Q: The target is a LytTR family transcriptional regulator from Parabacteroides, with this sequence: MEILILKENSFVCSHKGGLVTFSYEDLVSIECEKPLIRLRLNEMTISIKTTLCNIENHLDVFFVRVNRQVIVNMKYAIQIISNPKEDRIQLKNGLEYKISERKKRNVRLSFLQYV

The starting minibinder is: GPLDALEELAAGLEERARERPEAGLYAEAIRSAVREFRRKGPSGRFPIILVLASDEQFNRSSRNSAEEIRETAQRRLDALARQ

Modelled complex:
């Protein structure tokens, strides 16, 4: 049995038989790895059985979908790296993610607005 | 309303707490979130999303009910936000 509660400034989730609470400031990215999503925090990862579609519209506007599998907290974004084959977004914690062609414009606009 | 749906979910989880003690913790977390939402009021977006997953037998029963309750709660929260 698992729980995820998205509140205004924090979220509560199940972890190791108990409950933990985090600020959204600690949430770096969210990855889909069916049937789970991975909440990547600065020093840990929490897995919950749900989908990005189920939670995406309940996150603040600086959480941006960059491809089918990943939502990024733009406050952690450092740069967008463009090359002829693909665009990628680089984060402060060293992670990089591909930016899908469909998401490219929105990611660029969000980066300029929030970074 | 949508807060009533969440309270019904918490009550159902409390009924299961004798067999699954973590359900009692989750019920209290839901009730705490509902109380906070009622005191502060919506200042924009304050979604409550619940994901329930358990062992195979419990998960089958809980998943169907939780999905129905979650969808109903989300619809009611969306309607409230339009006010």
């Amino acid at each position: 049995m698992e729980i995820l509660i998205l509140k205004e400034n924090s979220f509560v989730c199940s972890h190791k038989g108990g409950l933990v609470t985090f600020s959204y400031e600690d949430l770096v990215s969210i990855e889909c790895e069916k049937p789970l999503i991975r909440l990547r925090l600065n020093e840990m990862t929490i897995s919950i059985k749900t989908t990005l579609c189920n939670i995406e519209n309940h996150l603040d506007v600086f959480f941006v979908r960059v491809n089918r599998q990943v939502i990024v907290n733009m406050k952690y974004a450092i740069q967008i790296i463009s090359n002829p084959k693909e665009d990628r977004i680089q984060l402060k914690n060293g992670l990089e993610y591909k930016i899908s062609e469909r998401k490219k414009r929105n990611v660029r606009l969000s980066f300029l607005q929030y970074v | 309303g949508p807060l009533d749906a969440l309270e019904e979910l918490a009550a159902g989880l409390e009924e299961r707490a004798r067999e699954r003690p973590e359900a009692g913790l989750y019920a209290e977390a839901i009730r705490s979130a509902v109380r906070e939402f009622r005191r502060k009021g919506p200042s924009g977006r304050f979604p409550i999303i619940l994901v329930l997953a358990s062992d195979e037998q419990f998960n089958r029963s809980s998943r169907n009910s939780a999905e129905e309750i979650r969808e109903t709660a989300q619809r009611r929260l969306d309607a409230l936000a339009r006010q």

A: All structures and binding effects discussed here are computed predictions rather than measurements.

Q: The first step is Q74R. The binder's Gln74, in helix 3, has no steady contact with the target. What does arginine do?

A: Predicted affinity is about the same, so the starting design remains the running best. Arg74 only grazes the target's Asn54. The binder's Arg45 and Ile49 gain contacts with the target's Leu59 and Ile3, respectively, without evident benefit.

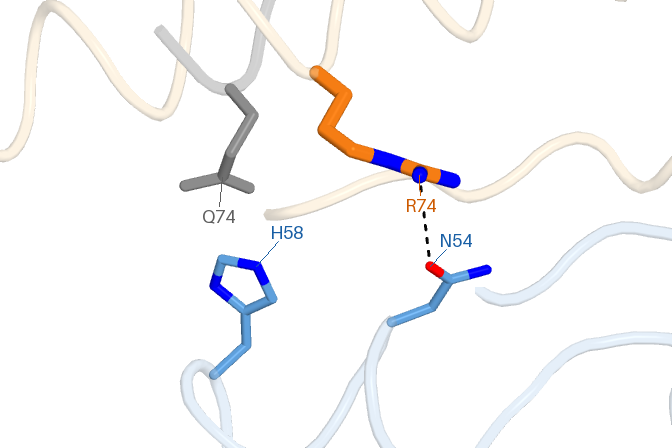
Q74R is shown with the target's Asn54 and His58, with the old side chain gray, the new one orange and target residues blue. Dashes in these pictures mark polar contacts in a single prediction; only those that persist from model to model count as bonds in the text.

Q: What about F46Y, where the binder's loop residue Phe46 brushes the target's Leu6?

A: Predicted affinity is essentially unchanged, and Phe46 stays. Tyrosine brushes Leu6 just as lightly, so its added hydroxyl seems to offer nothing.

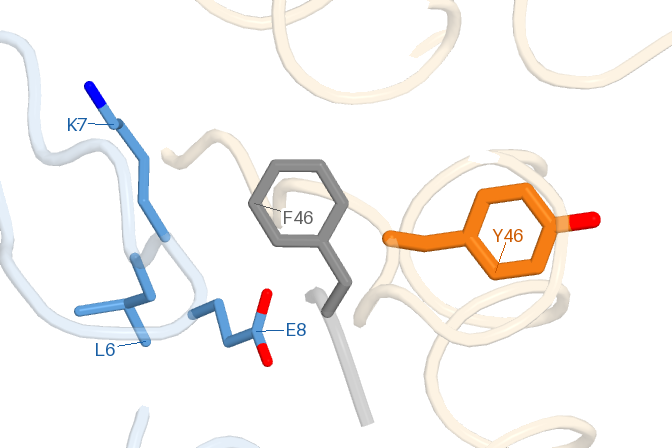
F46Y is shown with the target's Leu6, Lys7 and Glu8.

Q: The binder's Ala53, in the loop after its strand, lightly touches the target's Met1 and Glu2. How does A53D fare?

A: Predicted affinity rises, making this the running best. Asp53 rests against Met1, and the binder's Ile48 gains packing on the target's Leu6. No new salt bridge appears, so the gain may come from better seating of the strand.

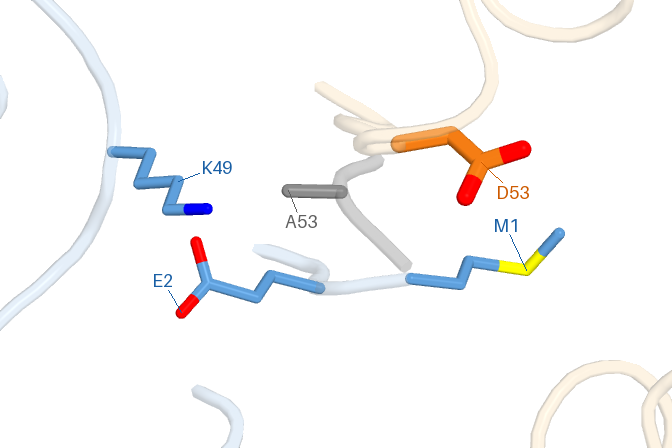
A53D is shown with the target's Met1, Glu2 and Lys49.

Q: S61P changes a binder loop serine that has no lasting target contact. What follows?

A: The change is predicted to improve binding and joins A53D in the running best. Pro61 has no steady contact either, so the interface does not explain the gain. Proline restricts the backbone and may steady the loop.

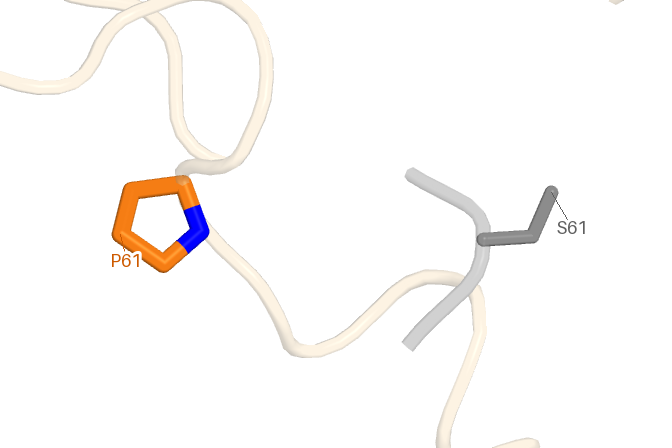
S61P is shown with the old binder laid onto the new pose, and no target residue is close enough to be drawn.

Q: Pro47, in the binder's strand, grazes the target's Ile5 and Leu6. What happens with P47L?

A: Predicted affinity falls sharply, so proline stays. Leu47 packs against Leu6, but the binder's Ile48 loses its packing there, and its Val51 loses the target's Met1 and Ile3. Proline may hold the strand in a shape that suits its neighbors.

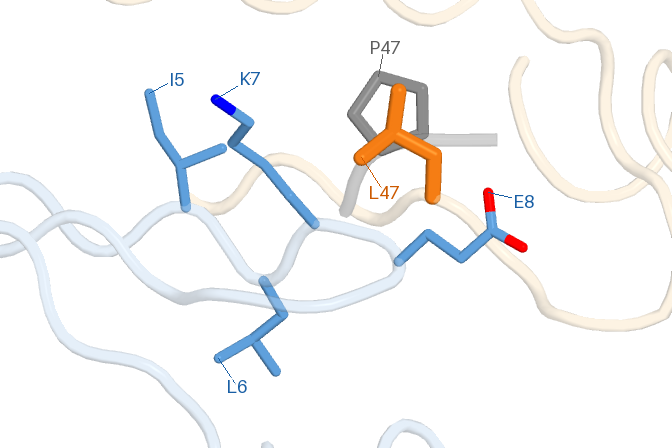
P47L is shown with the target's Ile5, Leu6, Lys7 and Glu8.

Q: Further along that strand, Val51 lies against the target's Met1 and Ile3. What does V51T do?

A: Predicted affinity is far lower, and the change is dropped. No reliable pose emerges, so new contacts cannot be read. Threonine resembles valine in shape but swaps a methyl for a hydroxyl, probably a poor match for these nonpolar partners.

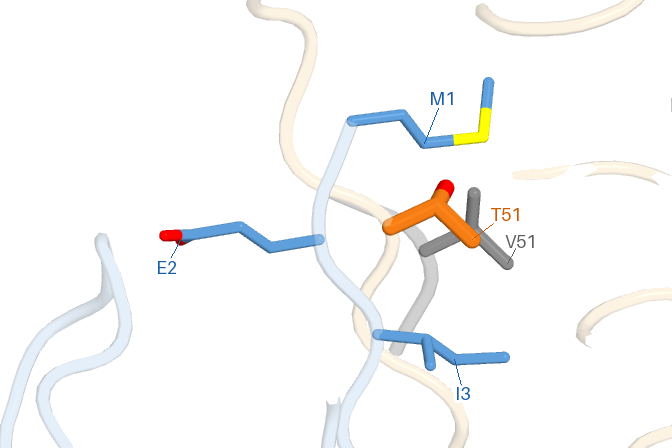
V51T is shown with the target's Met1, Glu2 and Ile3.

Q: E22D shortens Glu22, which sits in the binder's helix 2 and packs against the target's Met1. What is the result?

A: It is predicted to impair binding severely, so glutamate stays. Asp22 hardly reaches Met1. It keeps the charge, which suggests that length or backbone preference matters here.

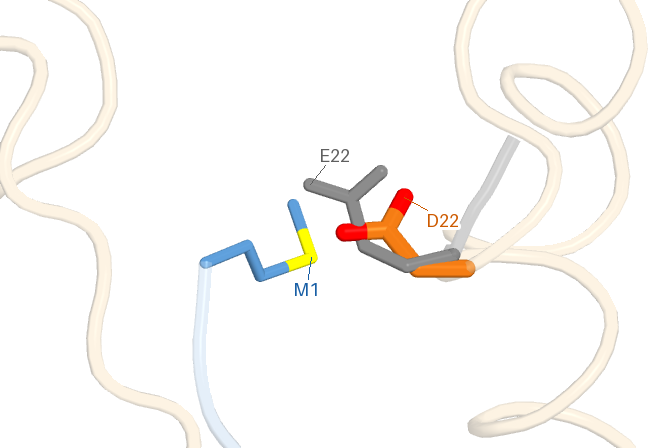
E22D is shown with the target's Met1.

Q: And P47I, replacing the binder proline that lightly touches the target's Ile5 and Leu6?

A: Predicted affinity falls steeply, and Pro47 is retained. The complex is too uncertain to assign contacts. Isoleucine, like leucine, is hydrophobic but lacks the ring, which fits a role for proline in shaping the backbone.

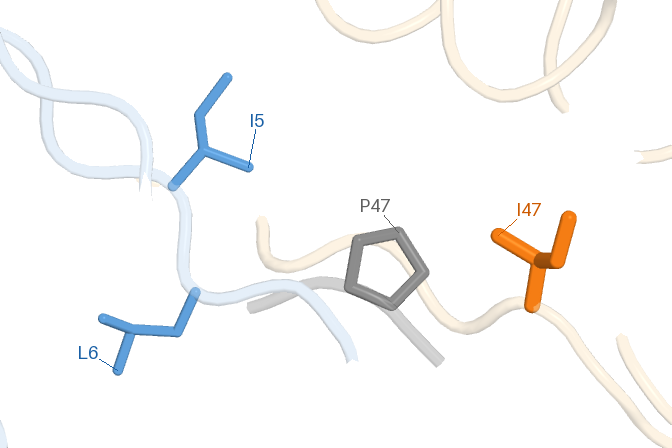
P47I is shown with the target's Ile5 and Leu6, the variant laid onto the earlier design's pose.

Q: Leu25, in the binder's helix 2, rests on the target's Gly18 and Leu19. How does L25I compare?

A: Predicted affinity is much lower, so leucine stays. Ile25 keeps Leu19 but loses Gly18. Branching closer to the backbone probably leaves it less able to reach the glycine, and also suits a helix less well.

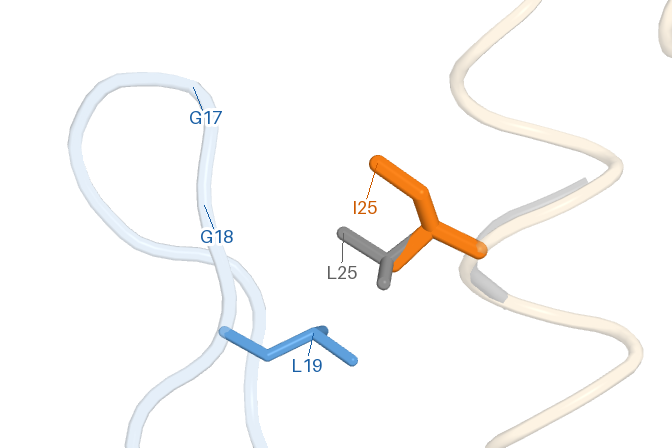
L25I is shown with the target's Gly17, Gly18 and Leu19.

Q: R76F puts an aromatic ring in the binder's helix 3, where Arg76 makes no steady target contact. What comes of it?

A: Predicted affinity falls, and the change is discarded. Phe76 packs against the target's Met1, but the pose shifts. The binder's Leu13 and Tyr26 lose their packing on Met1, and Tyr26 also loses the target's Glu2. The ring may compete for a methionine that is already well accommodated.

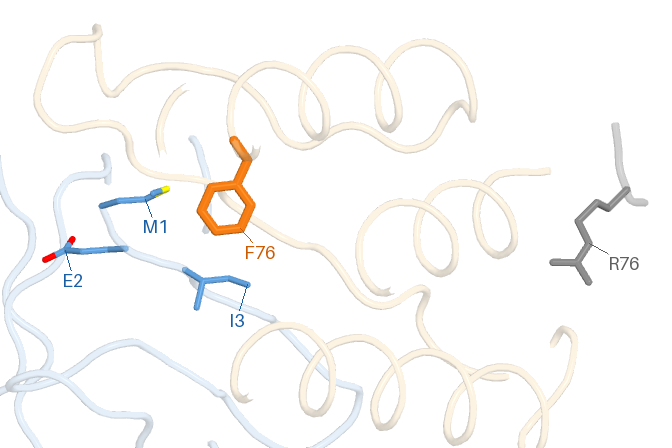
R76F is shown with the target's Met1, Glu2 and Ile3, the old binder laid onto the new pose.

Q: Asp78, in the same helix, also lacks a steady target contact. What about D78E?

A: Predicted affinity is lower, so aspartate stays. Glu78 makes no steady contact either, while the binder's Leu52 loses the target's Thr50. The contacts give no clear cause for this indirect effect.

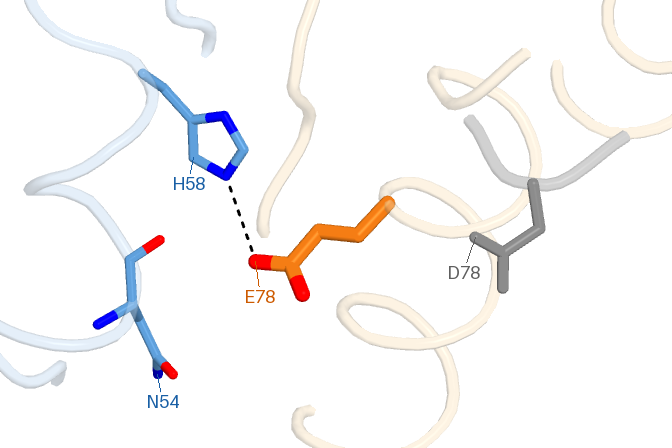
D78E is shown with the target's Asn54 and His58, the old binder laid onto the new pose.

Q: The binder's strand residue Leu52 forms a backbone hydrogen bond with the target's Glu2 and packs against Glu2 and Thr50. What does L52I bring?

A: Predicted affinity is higher, and the running best now carries A53D, S61P and L52I. Ile52 keeps the hydrogen bond and packing with Glu2, and trades Thr50 for the target's Lys49. Isoleucine favors strands, so it may reinforce the backbone pairing.

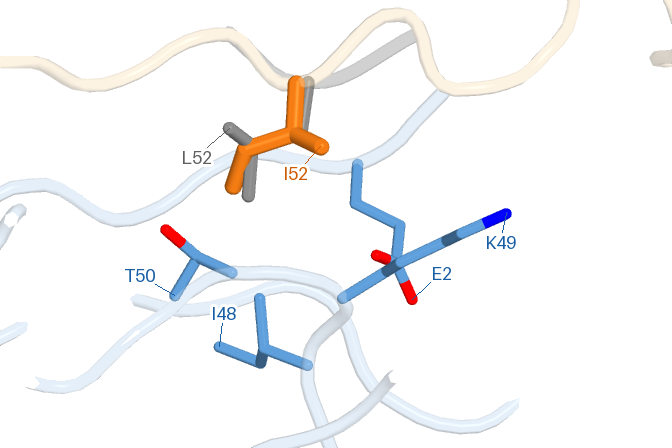
L52I is shown with the target's Glu2, Ile48, Lys49 and Thr50.

Q: With Ile52 in place, the binder's Leu25 still covers the target's Gly18 and Leu19. How does L25I fare now?

A: It is predicted to impair binding and is left out. Ile25 again touches Leu19 and misses Gly18, supporting the idea that leucine's shape matters.

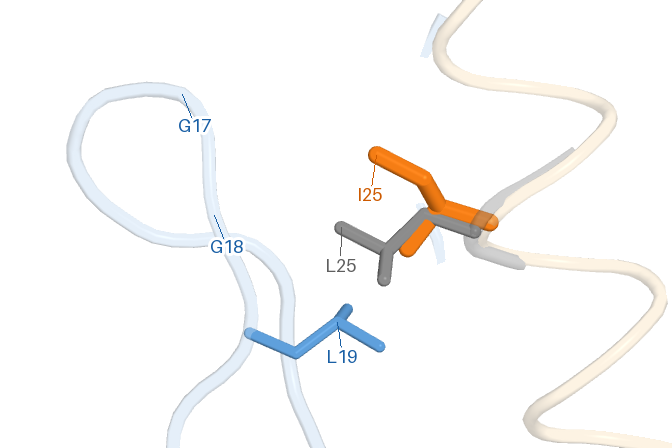
L25I is shown with the target's Gly17, Gly18 and Leu19.

Q: And V51T on this running best, where the binder's Val51 still meets the target's Met1 and Ile3?

A: Predicted affinity falls a long way, so valine stays. In a shifted pose, Thr51 packs against the target's Ile3, Leu4 and Ile48 and hydrogen-bonds to the backbones of its Leu4 and Lys49. However, the binder's Leu25 loses the target's Gly18, and its Ile49 loses the target's Ile3 and Ile5. The new polar bonds apparently cannot repay the disrupted nonpolar packing.

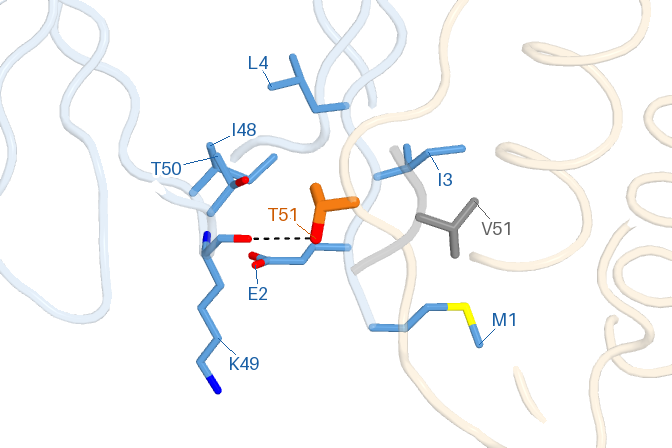
V51T is shown with the target's Met1, Glu2, Ile3, Leu4, Ile48, Lys49 and Thr50.

Q: The binder's Glu22 now only skims the target's Met1. What does E22D do here?

A: Predicted affinity is far lower, and Glu22 remains. Asp22 skims Met1 too, so lost contact cannot explain both results at this position. An effect on the binder's own helix is possible.

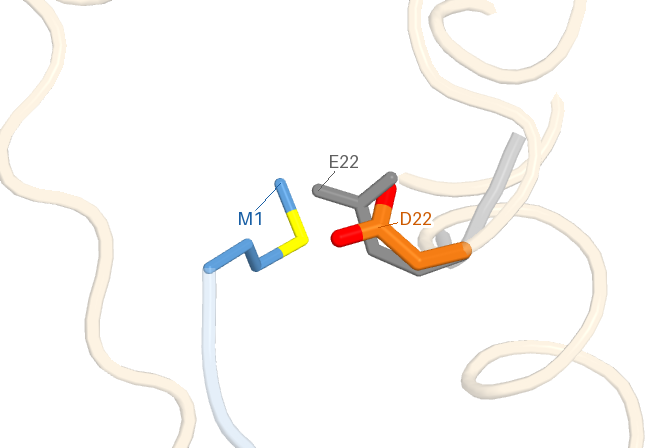
E22D is shown with the target's Met1.

Q: What about P47L in this design, where the binder's Pro47 just brushes the target's Leu6?

A: Predicted affinity falls, so proline is kept. Leu47 grazes the target's Ile5, Leu6 and Lys7. The binder's Arg45 gains a salt bridge to the target's Glu8, but loses one to Asp60 and a hydrogen bond to the His58 backbone. Replacing proline again seems to unsettle its neighbors.

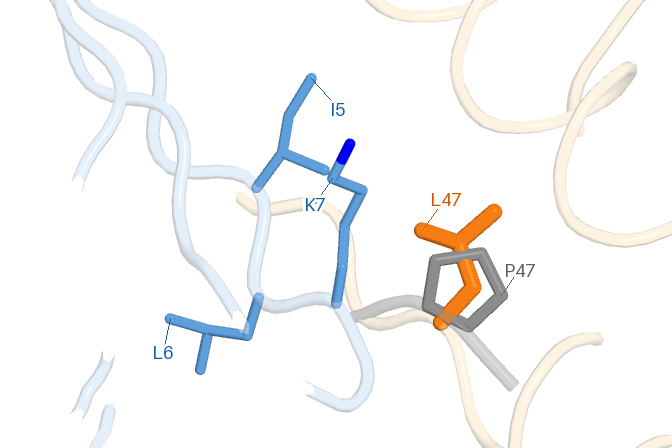
P47L is shown with the target's Ile5, Leu6 and Lys7.

Q: D55G removes the side chain of Asp55, a binder loop residue with no steady target contact. What is the effect?

A: The change is predicted to impair binding greatly and is not kept. Gly55 has no steady contact either, leaving the interface no guide. Glycine may make the loop after the strand too flexible.

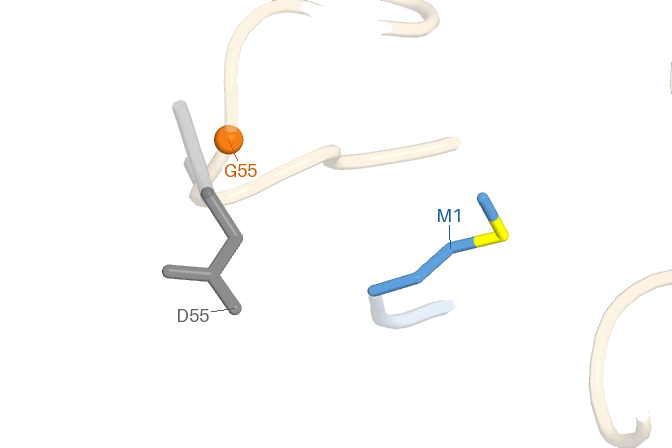
D55G is shown with the target's Met1.

Q: Which design is best overall?

A: The one carrying L52I, A53D and S61P. Its predicted affinity is far higher than the starting design's, and its interface is modelled with confidence: GPLDALEELAAGLEERARERPEAGLYAEAIRSAVREFRRKGPSGRFPIILVIDSDEQFNRPSRNSAEEIRETAQRRLDALARQ

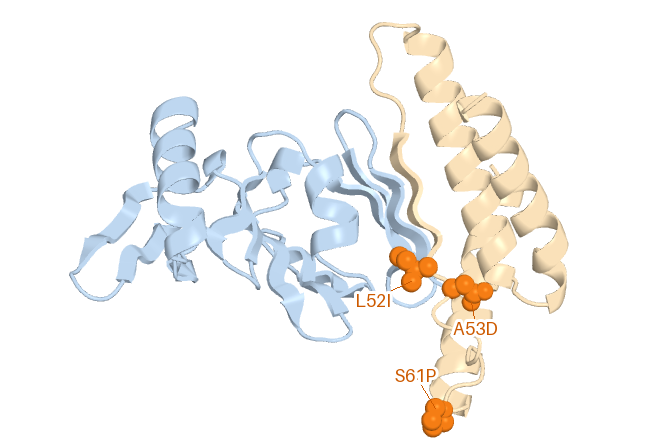
The whole final complex is shown with the target pale blue, the binder pale orange and the side chains that differ from the start as orange spheres.

Q: What does this target want from a binder?

A: The predictions favor a strand that pairs with the target's first strand. The backbones of binder Ile48, Leu50 and Ile52 hydrogen-bond to target Leu6, Leu4 and Glu2, respectively. Nonpolar side chains suit this strand, with Ile49 on the target's Ile3 and Ile5, Val51 on its Met1 and Ile3, and isoleucine preferred to leucine at binder position 52.

The binder's Leu13, Arg20, Ala23 and Tyr26 surround the target's Met1. Aromatic Tyr26 also hydrogen-bonds to that residue's backbone and reaches the target's Ile3, Ser14 and Leu19, while binder Leu25 covers the target's Gly18 and Leu19. Complementary charges add to this, with binder Glu36, Lys40 and Arg45 pairing with target Lys7, Glu8 and Asp60, respectively.

The predictions also favor binder residues with little direct contact: prolines at 47 and 61, aspartates at 53, 55 and 78, and glutamate at 22. They argue against threonine at 51, isoleucine at 25, glycine at 55, and additions such as Phe76 or Leu47 that gain a contact while disturbing established ones.